Residue replacements in a nanobody against a Bacillota nucleotidyltransferase domain-containing protein

The target was a nucleotidyltransferase domain-containing protein from Bacillota.

Target sequence: MDRTALLETVRRIALEHVRGTDVRVYLFGSWARGEERRSSDIDIGLWSSRPLSREWIASLRERFEESTVPRRVDVVDLTRVDPAFVQRVLKEGIQWSDSEIASKPPSGR

Starting nanobody, numbered sequentially along the chain: QLQLVESGGGLVQAGGSMRLSCAASRNPETIITGWHRQAPGKQRELVAKILGKWTFLADSVKGRFTISRDNTKNTVYLQMNSLKVEDTAVYYCAAIELGVLGQYWGQGTQVTVSS

Folding the sequences together gives this model.
């Protein structure tokens, strides 16, 4: 599975999981920077104005495990990590949406 | 507050079929809804989950059970085919709402499979 097909599969699964909610999905880390190695985990971050259920996030991880994605997908709850880390993800990450054009950090939420 | 009410349980012969229903007090489309079961003397175990069009089934029931949702009735169904005595348990509907910590649980419905 090439890079484009791999990332699109991960993107589709994540967006389907959060459909109808206010959750924002970010690709970050080496895959967002184009610096990934063959074995690099794919890092995605979830951001919401409300606390995210641990069971909800666990179900997304299960969904990735069932998929054809041949990489570990690391799902990070951005509502529960250090604010400095969140700012890096919001600044440097790629926000995924139904549009391929989401590229700017969201306003300060 | 989300309320879940199970129905459809009862007595059935091995090899038979039964459909369980879980009526939710709100639209379950954005809520992960599923079924767990607890046999006497055993721990409660996950059977199936549904979110939107995504479904998950435990290995022990794959090929025999299916899970579906009717949003017009706010109801999730567990169709159980080729039932076995070991499927005997109390079946609980459960739901996970994104912004709520913990899970919602129904009161349970007994399924008894006789040989």
């Amino acid at each position: 599975m090439d890079r484009t097909a791999l990332l699109e599969t991960v993107r589709r699964i994540a967006l389907e999981h959060v459909r109808g909610t206010d959750v924002r999905v970010y690709l970050f880390g080496s895959w967002a920077r184009g610096e990934e190695r063959r074995s690099s985990d794919i890092d995605i971050g979830l951001w919401s104005s409300r606390p995210l259920s641990r069971e909800w996030i666990a179900s997304l991880r299960e969904r990735f495990e069932e998929s054809t994605v041949p990489r570990r997908v690391d799902v990070v709850d951005l509502t529960r990590v250090d604010p400095a880390f969140v700012q890096r993800v919001l600044k440097e990450g790629i926000q995924w949406s139904d549009s391929e054009i989401a590229s700017k950090p969201p306003s300060g939420r | 507050q989300l309320q879940l009410v199970e129905s459809g349980g009862g007595l059935v012969q091995a090899g038979g079929s039964m459909r369980l229903s879980c009526a939710a007090s709100r639209n379950p489309e954005t809520i992960i809804t599923g079924w767990h079961r607890q046999a006497p003397g055993k721990q409660r175990e996950l059977v199936a989950k549904i979110l939107g069009k995504w479904t998950f089934l435990a290995d022990s029931v794959k090929g025999r059970f299916t899970i579906s949702r009717d949003n017009t009735k706010n109801t999730v169904y567990l169709q159980m085919n080729s039932l076995k005595v070991e499927d005997t348990a109390v079946y609980y509907c459960a739901a996970i709402e994104l912004g709520v910590l913990g899970q919602y649980w129904g009161q349970g419905t007994q399924v008894t499979v006789s040989s």

All structures and binding outcomes described here were predicted by computation, and none was measured.

Trial 1 made two replacements in the starting nanobody, p.Ile32Phe in CDR1 and p.Gln103Asp in CDR3. Ile32 had rested against Trp56 on a target helix, while Gln103 had only grazed the target's Glu55. The pair was predicted to destabilize the complex severely, and the starting design remained the incumbent. No reliable binding geometry emerged. A phenyl ring may have been too bulky beside Trp56, or the new carboxylate may have been repelled by Glu55.

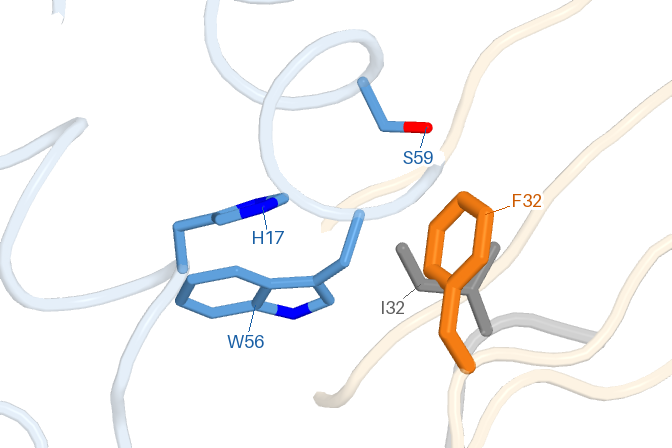
Replacement p.Ile32Phe, with the old side chain in gray, the new one in orange, and target residues His17, Trp56 and Ser59 in blue. These views use one predicted model apiece and draw its polar contacts as dashes; the text goes by what most predictions agree on, which may be fewer bonds.

Trial 2 introduced p.Trp54Asp in CDR2, where the tryptophan had lain against the target's Ser59 and Arg63 and hydrogen-bonded to Glu66. The result was a large predicted loss. The variant could not be placed on the target with confidence. Aspartate lacks both the broad surface and the hydrogen-bond donor of an indole, and its negative charge probably suited Glu66 poorly.

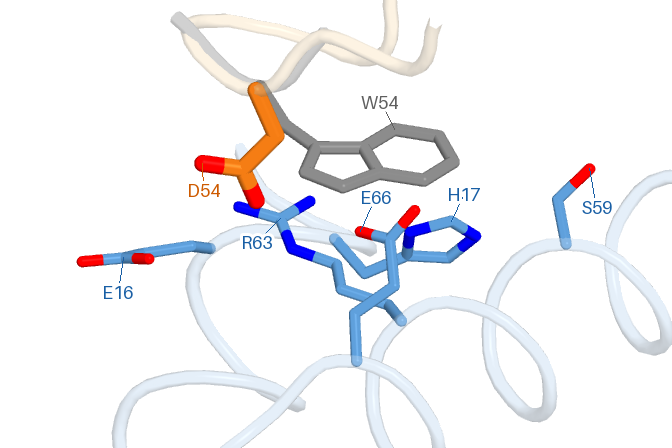
Replacement p.Trp54Asp with target residues Ser59, Arg63 and Glu66.

Trial 3 combined p.Trp54Tyr with p.Gln103Tyr, changing the indole that met the target's Ser59, Arg63 and Glu66 and the glutamine that skimmed Glu55. This variant was predicted to bind far worse. Its contacts were left uncertain. Tyrosine kept an aromatic ring and a donor, though perhaps in an unsuitable geometry for Glu66; the added bulk at position 103 could also have been responsible.

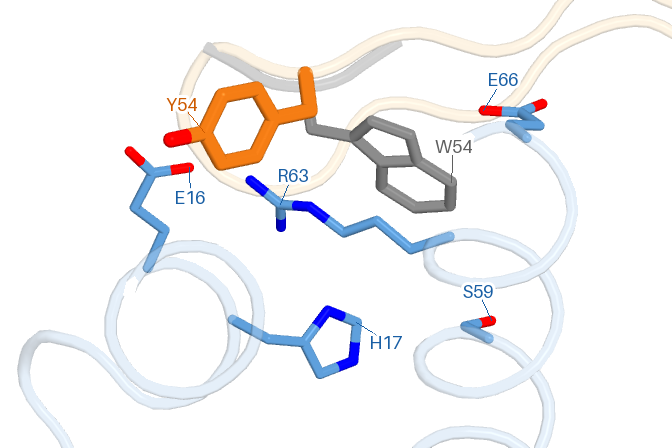
Replacement p.Trp54Tyr beside the target's Ser59, Arg63 and Glu66.

Trial 4 tested p.Val100Thr in CDR3, at a valine that made only marginal contact with the target's Ser53. It was predicted to be highly damaging. No dependable model of the complex resulted, and the contacts did not explain so large an effect. Since threonine is nearly valine's shape, its hydroxyl may have altered the conformation of the loop.

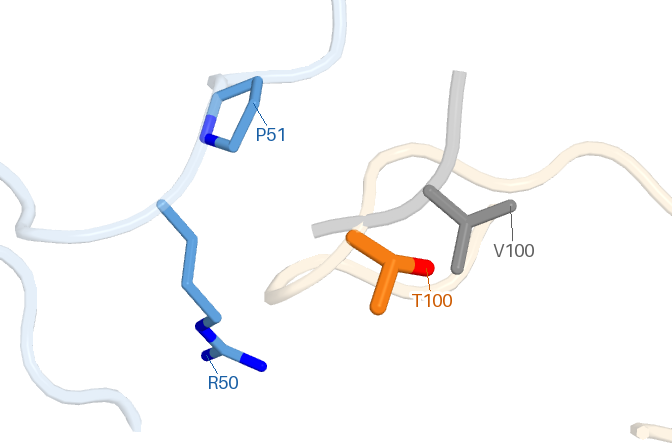
Replacement p.Val100Thr with target residues Arg50 and Pro51.

Trial 5 paired p.Thr30Asn with p.Ile32Phe in CDR1. Thr30 had sat against Gly20 in a target loop, and Ile32 against the target's Trp56. A large predicted loss followed. The binding mode was unresolved. Both replacements exchanged compact, beta-branched side chains for larger ones that may have fitted poorly, though neither could be blamed individually.

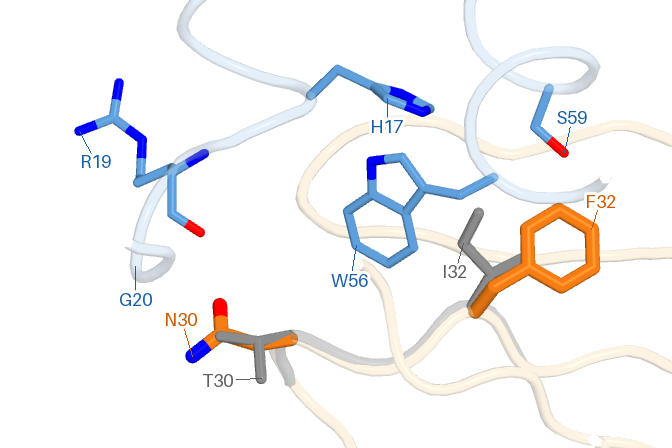
Replacements p.Thr30Asn and p.Ile32Phe near the target's Arg19, Gly20 and Trp56.

In trial 6, p.Ile32Phe was joined by p.Val100Thr, affecting the contact with the target's Trp56 and the faint one with Ser53. Together they were predicted to destabilize the complex greatly. New contacts could not be assigned. The threonine had been damaging alone, so this trial said little about phenylalanine itself.

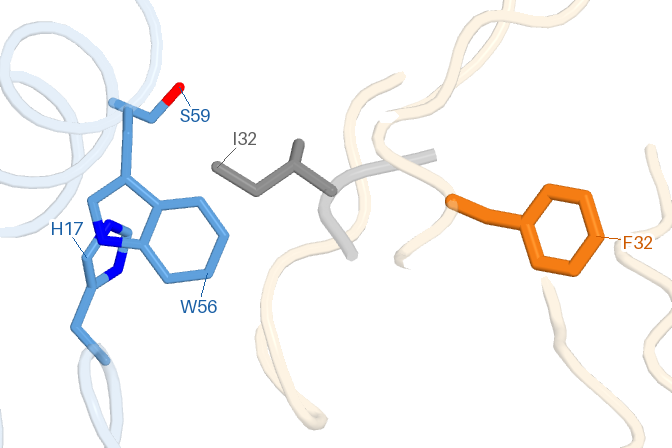
Replacement p.Ile32Phe with target residues His17, Trp56 and Ser59.

Trial 7 brought p.Ile31Tyr into CDR1 and p.Lys49Tyr into CDR2. Ile31 had scarcely reached the target's Trp56, whereas Lys49 had formed a hydrogen bond with Ser59 and a salt bridge with Glu62 on the target. The variant was predicted to bind much worse than the starting design, which was still the incumbent. No convincing bound arrangement was found. Loss of the salt bridge was a plausible cause, since neutral tyrosine cannot balance a glutamate's charge, but the ring at position 31 may have contributed.

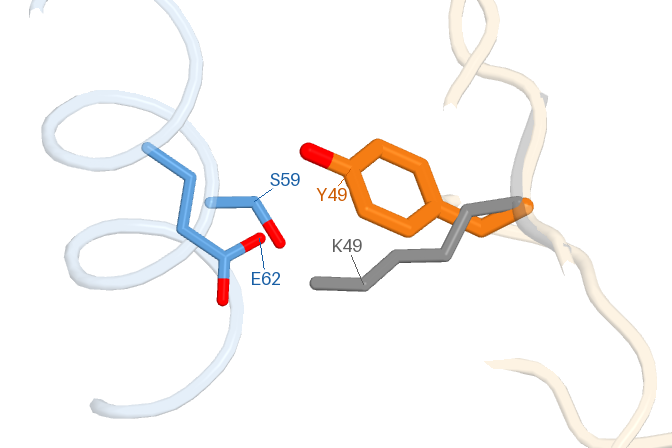
Replacement p.Lys49Tyr beside the target's Ser59 and Glu62.

Trial 8 changed adjacent CDR3 residues through p.Leu101Glu and p.Gly102Asp. Leu101 had brushed the target's Leu52, Ser53 and Arg80, and Gly102 had lightly met Glu55. The pair was predicted to stabilize the complex, and both replacements were carried forward in the new incumbent. Glu101 formed salt bridges with the target's Arg54 and Arg80. Asp102 made no persistent target contact, and the nanobody's Leu51 lost its contact with the target's Trp56. Placing a carboxylate between arginines, where leucine had offered little, was the likeliest source of the gain, although neither replacement was tested alone.

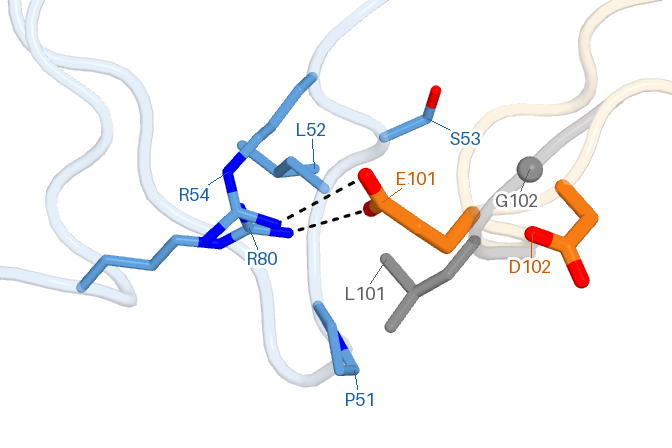
Replacements p.Leu101Glu and p.Gly102Asp with target residues Leu52, Ser53, Arg54 and Arg80.

Trial 9 applied p.Lys49Gly and p.Leu98Ala to this incumbent. Lys49 had bonded to the target's Ser59 and Glu62, while Leu98 in CDR3 had nestled among the target's Thr21, Val23, Arg50, Leu52 and Trp56. The combination was predicted to be very damaging. It gave no trustworthy interface. Glycine removed the lysine's charged group and may have loosened the backbone; any cost of shortening Leu98 could not be separated from this.

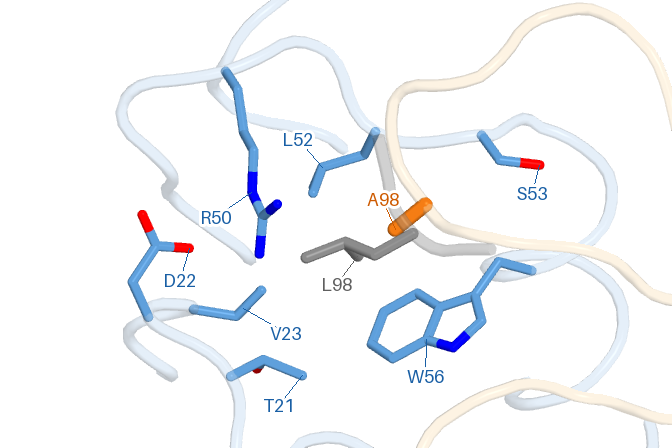
Replacement p.Leu98Ala among the target's Thr21, Val23, Arg50, Leu52 and Trp56.

Trial 10 combined p.Thr55Arg in CDR2 with p.Leu98Asp. Thr55 had lain at the fringe of the target's Glu66, and Leu98 against the patch that included Val23, Leu52 and Trp56. Predicted binding was far worse, and the nanobody's position on the target was uncertain. A carboxylate may have been costly to strip of water beside those nonpolar side chains, though the arginine's share was unknown.

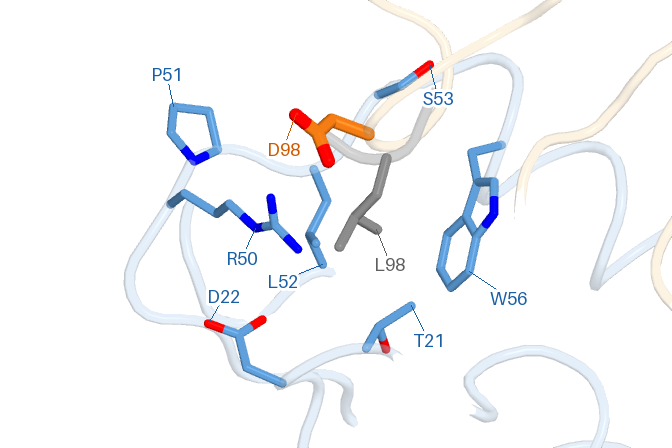
Replacement p.Leu98Asp with target residues Thr21, Asp22, Arg50, Leu52 and Trp56.

Trial 11 made p.Trp54Val and p.Phe56Tyr in CDR2. Trp54 had engaged the target's Ser59, Arg63 and Glu66, and the nanobody's Phe56 had leaned on that same glutamate. The predicted loss was large, with no well-defined complex. Valine could neither span the indole's footprint nor donate its hydrogen bond, which probably mattered, while the effect of the extra hydroxyl at position 56 stayed open.

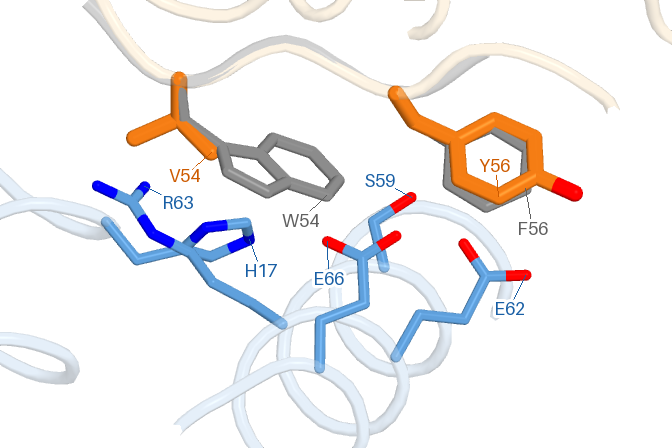
Replacements p.Trp54Val and p.Phe56Tyr beside the target's Ser59, Glu62, Arg63 and Glu66.

Trial 12 introduced p.Ile32Pro at the CDR1 residue that adjoined the target's Trp56. It was predicted to destabilize the complex strongly. No reliable contacts could be read. Proline restricts the backbone and lacks an amide hydrogen, so it may have distorted the local fold as well as giving up isoleucine's fit against the indole.

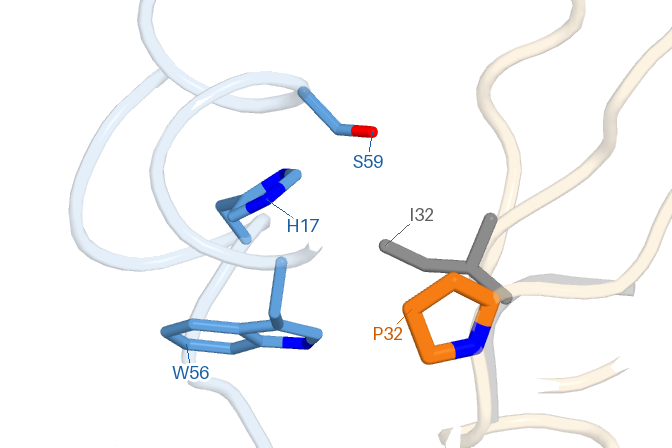
Replacement p.Ile32Pro near the target's His17, Trp56 and Ser59.

Trial 13 tested p.Leu98Ser, at the leucine that touched the target's Thr21, Val23, Arg50, Leu52 and Trp56. It produced a large predicted gain, and the variant became the incumbent. Ser98 kept the contact with Trp56 and gave up the rest of that packing. Its backbone hydrogen-bonded to the backbone of the target's Ser53, a bond seen in the starting design but not in the previous incumbent. Elsewhere, the nanobody's Thr30 and Phe56 gained contacts with the target's Arg19 and Glu62, respectively.

A small, neutral, polar side chain may have let CDR3 settle against the target backbone and the rest of the interface adjust. Alanine and aspartate had each been tried here only alongside another replacement, so whether small size alone would have sufficed was unknown.

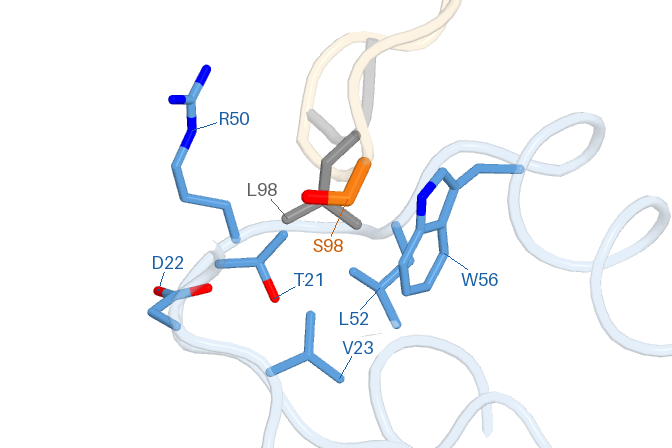
Replacement p.Leu98Ser among the target's Thr21, Val23, Arg50, Leu52 and Trp56.

Trial 14 added p.Thr30Asn and p.Trp54Asn to the serine-bearing incumbent, in which Thr30 lay against the target's Arg19 and Gly20, and Trp54 rested on Arg63 while hydrogen-bonding to Glu66. The pair was predicted to be severely damaging. A bound geometry could not be established. Asparagine can donate a hydrogen bond, but at position 54 it was probably too short to stand in for tryptophan; the change at position 30 may have added to the loss.

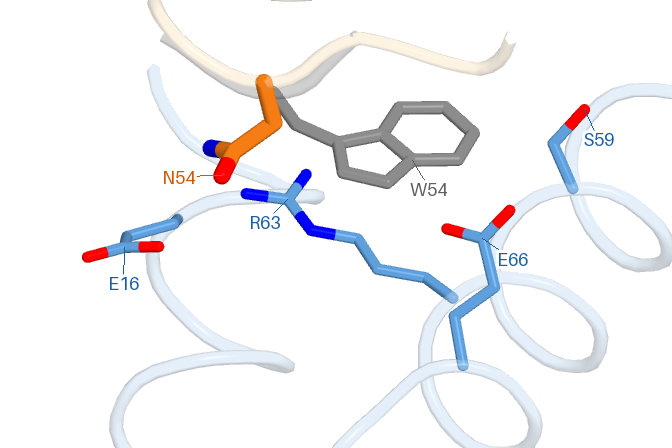
Replacement p.Trp54Asn with target residues Ser59, Arg63 and Glu66.

Trial 15 paired p.Thr30Asn with p.Trp54Val, again altering the residues that faced the target's Arg19 and Gly20 and its Arg63 and Glu66. This variant was predicted to bind far worse, and its interface was undetermined. A small nonpolar residue at position 54 thus fared like a small polar one, consistent with a need for the indole, although both variants also shared Asn30.

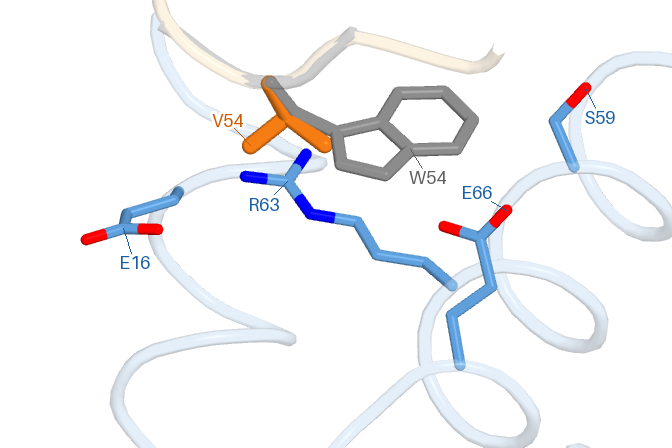
Replacement p.Trp54Val beside the target's Ser59, Arg63 and Glu66.

Trial 16 combined p.Trp54Val with p.Leu57Tyr in CDR2. Trp54 had contacted the target's Arg63 and Glu66, whereas Leu57 had no lasting contact with the target. The outcome was a large predicted loss, and the incumbent was retained. No credible placement emerged. Removal of the indole was the simplest explanation, though an indirect effect of Tyr57 was not excluded.

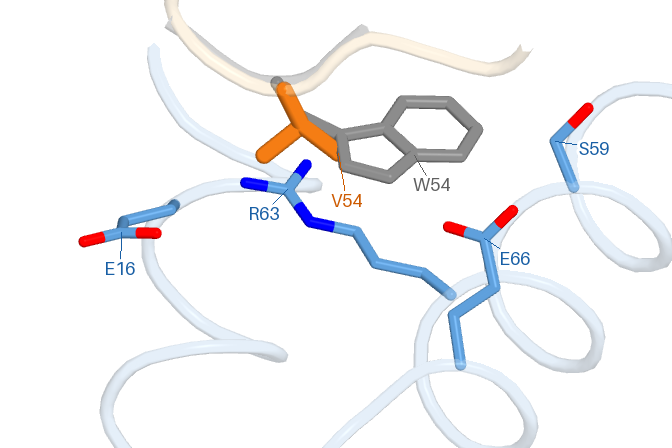
Replacement p.Trp54Val with target residues Glu16, Ser59, Arg63 and Glu66.

The best design overall was the incumbent from trial 13, carrying p.Leu98Ser, p.Leu101Glu and p.Gly102Asp. It was predicted to bind far better than the starting nanobody, with a confidently modelled interface.

Final sequence: QLQLVESGGGLVQAGGSMRLSCAASRNPETIITGWHRQAPGKQRELVAKILGKWTFLADSVKGRFTISRDNTKNTVYLQMNSLKVEDTAVYYCAAIESGVEDQYWGQGTQVTVSS

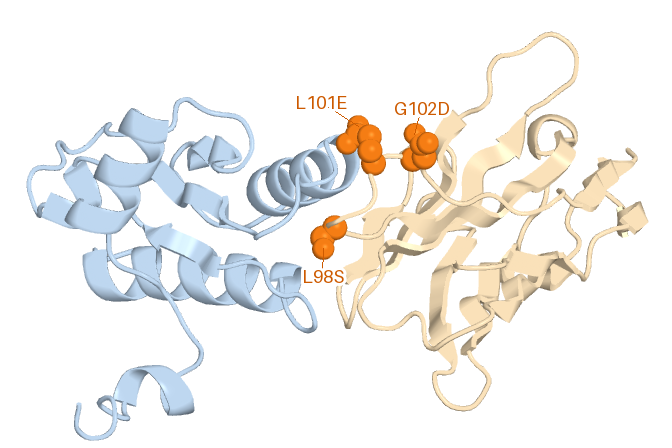
The whole final complex, with the target in pale blue, the nanobody in pale orange and the side chains that differ from the start as orange spheres.

In CDR3, the predictions favored a small, neutral serine at position 98, with its backbone paired to the target's Ser53, and an acidic residue at 101, introduced together with Asp102, facing the target's Arg54 and Arg80. The backbone of the nanobody's Gly99 also bonded to the target's Arg50. Aliphatic side chains at nanobody positions 32 and 96 covered the target's Trp56. In CDR2, the favored design kept a positive Lys49 for the target's Ser59 and Glu62, a large aromatic donor in Trp54 for Arg63 and Glu66, Phe56 against Glu62 and Glu66, and Leu51 against His17. In CDR1, Glu29 formed a salt bridge with the target's Arg19, and compact Thr30 fitted against Arg19 and Gly20.

The predictions argued most directly against aspartate at nanobody position 54, proline at 32 and threonine at 100, each damaging alone. Every other variant that replaced Trp54, Ile32, Lys49 or Thr30, or put a charge at 98, also fared badly, though always with a second replacement present.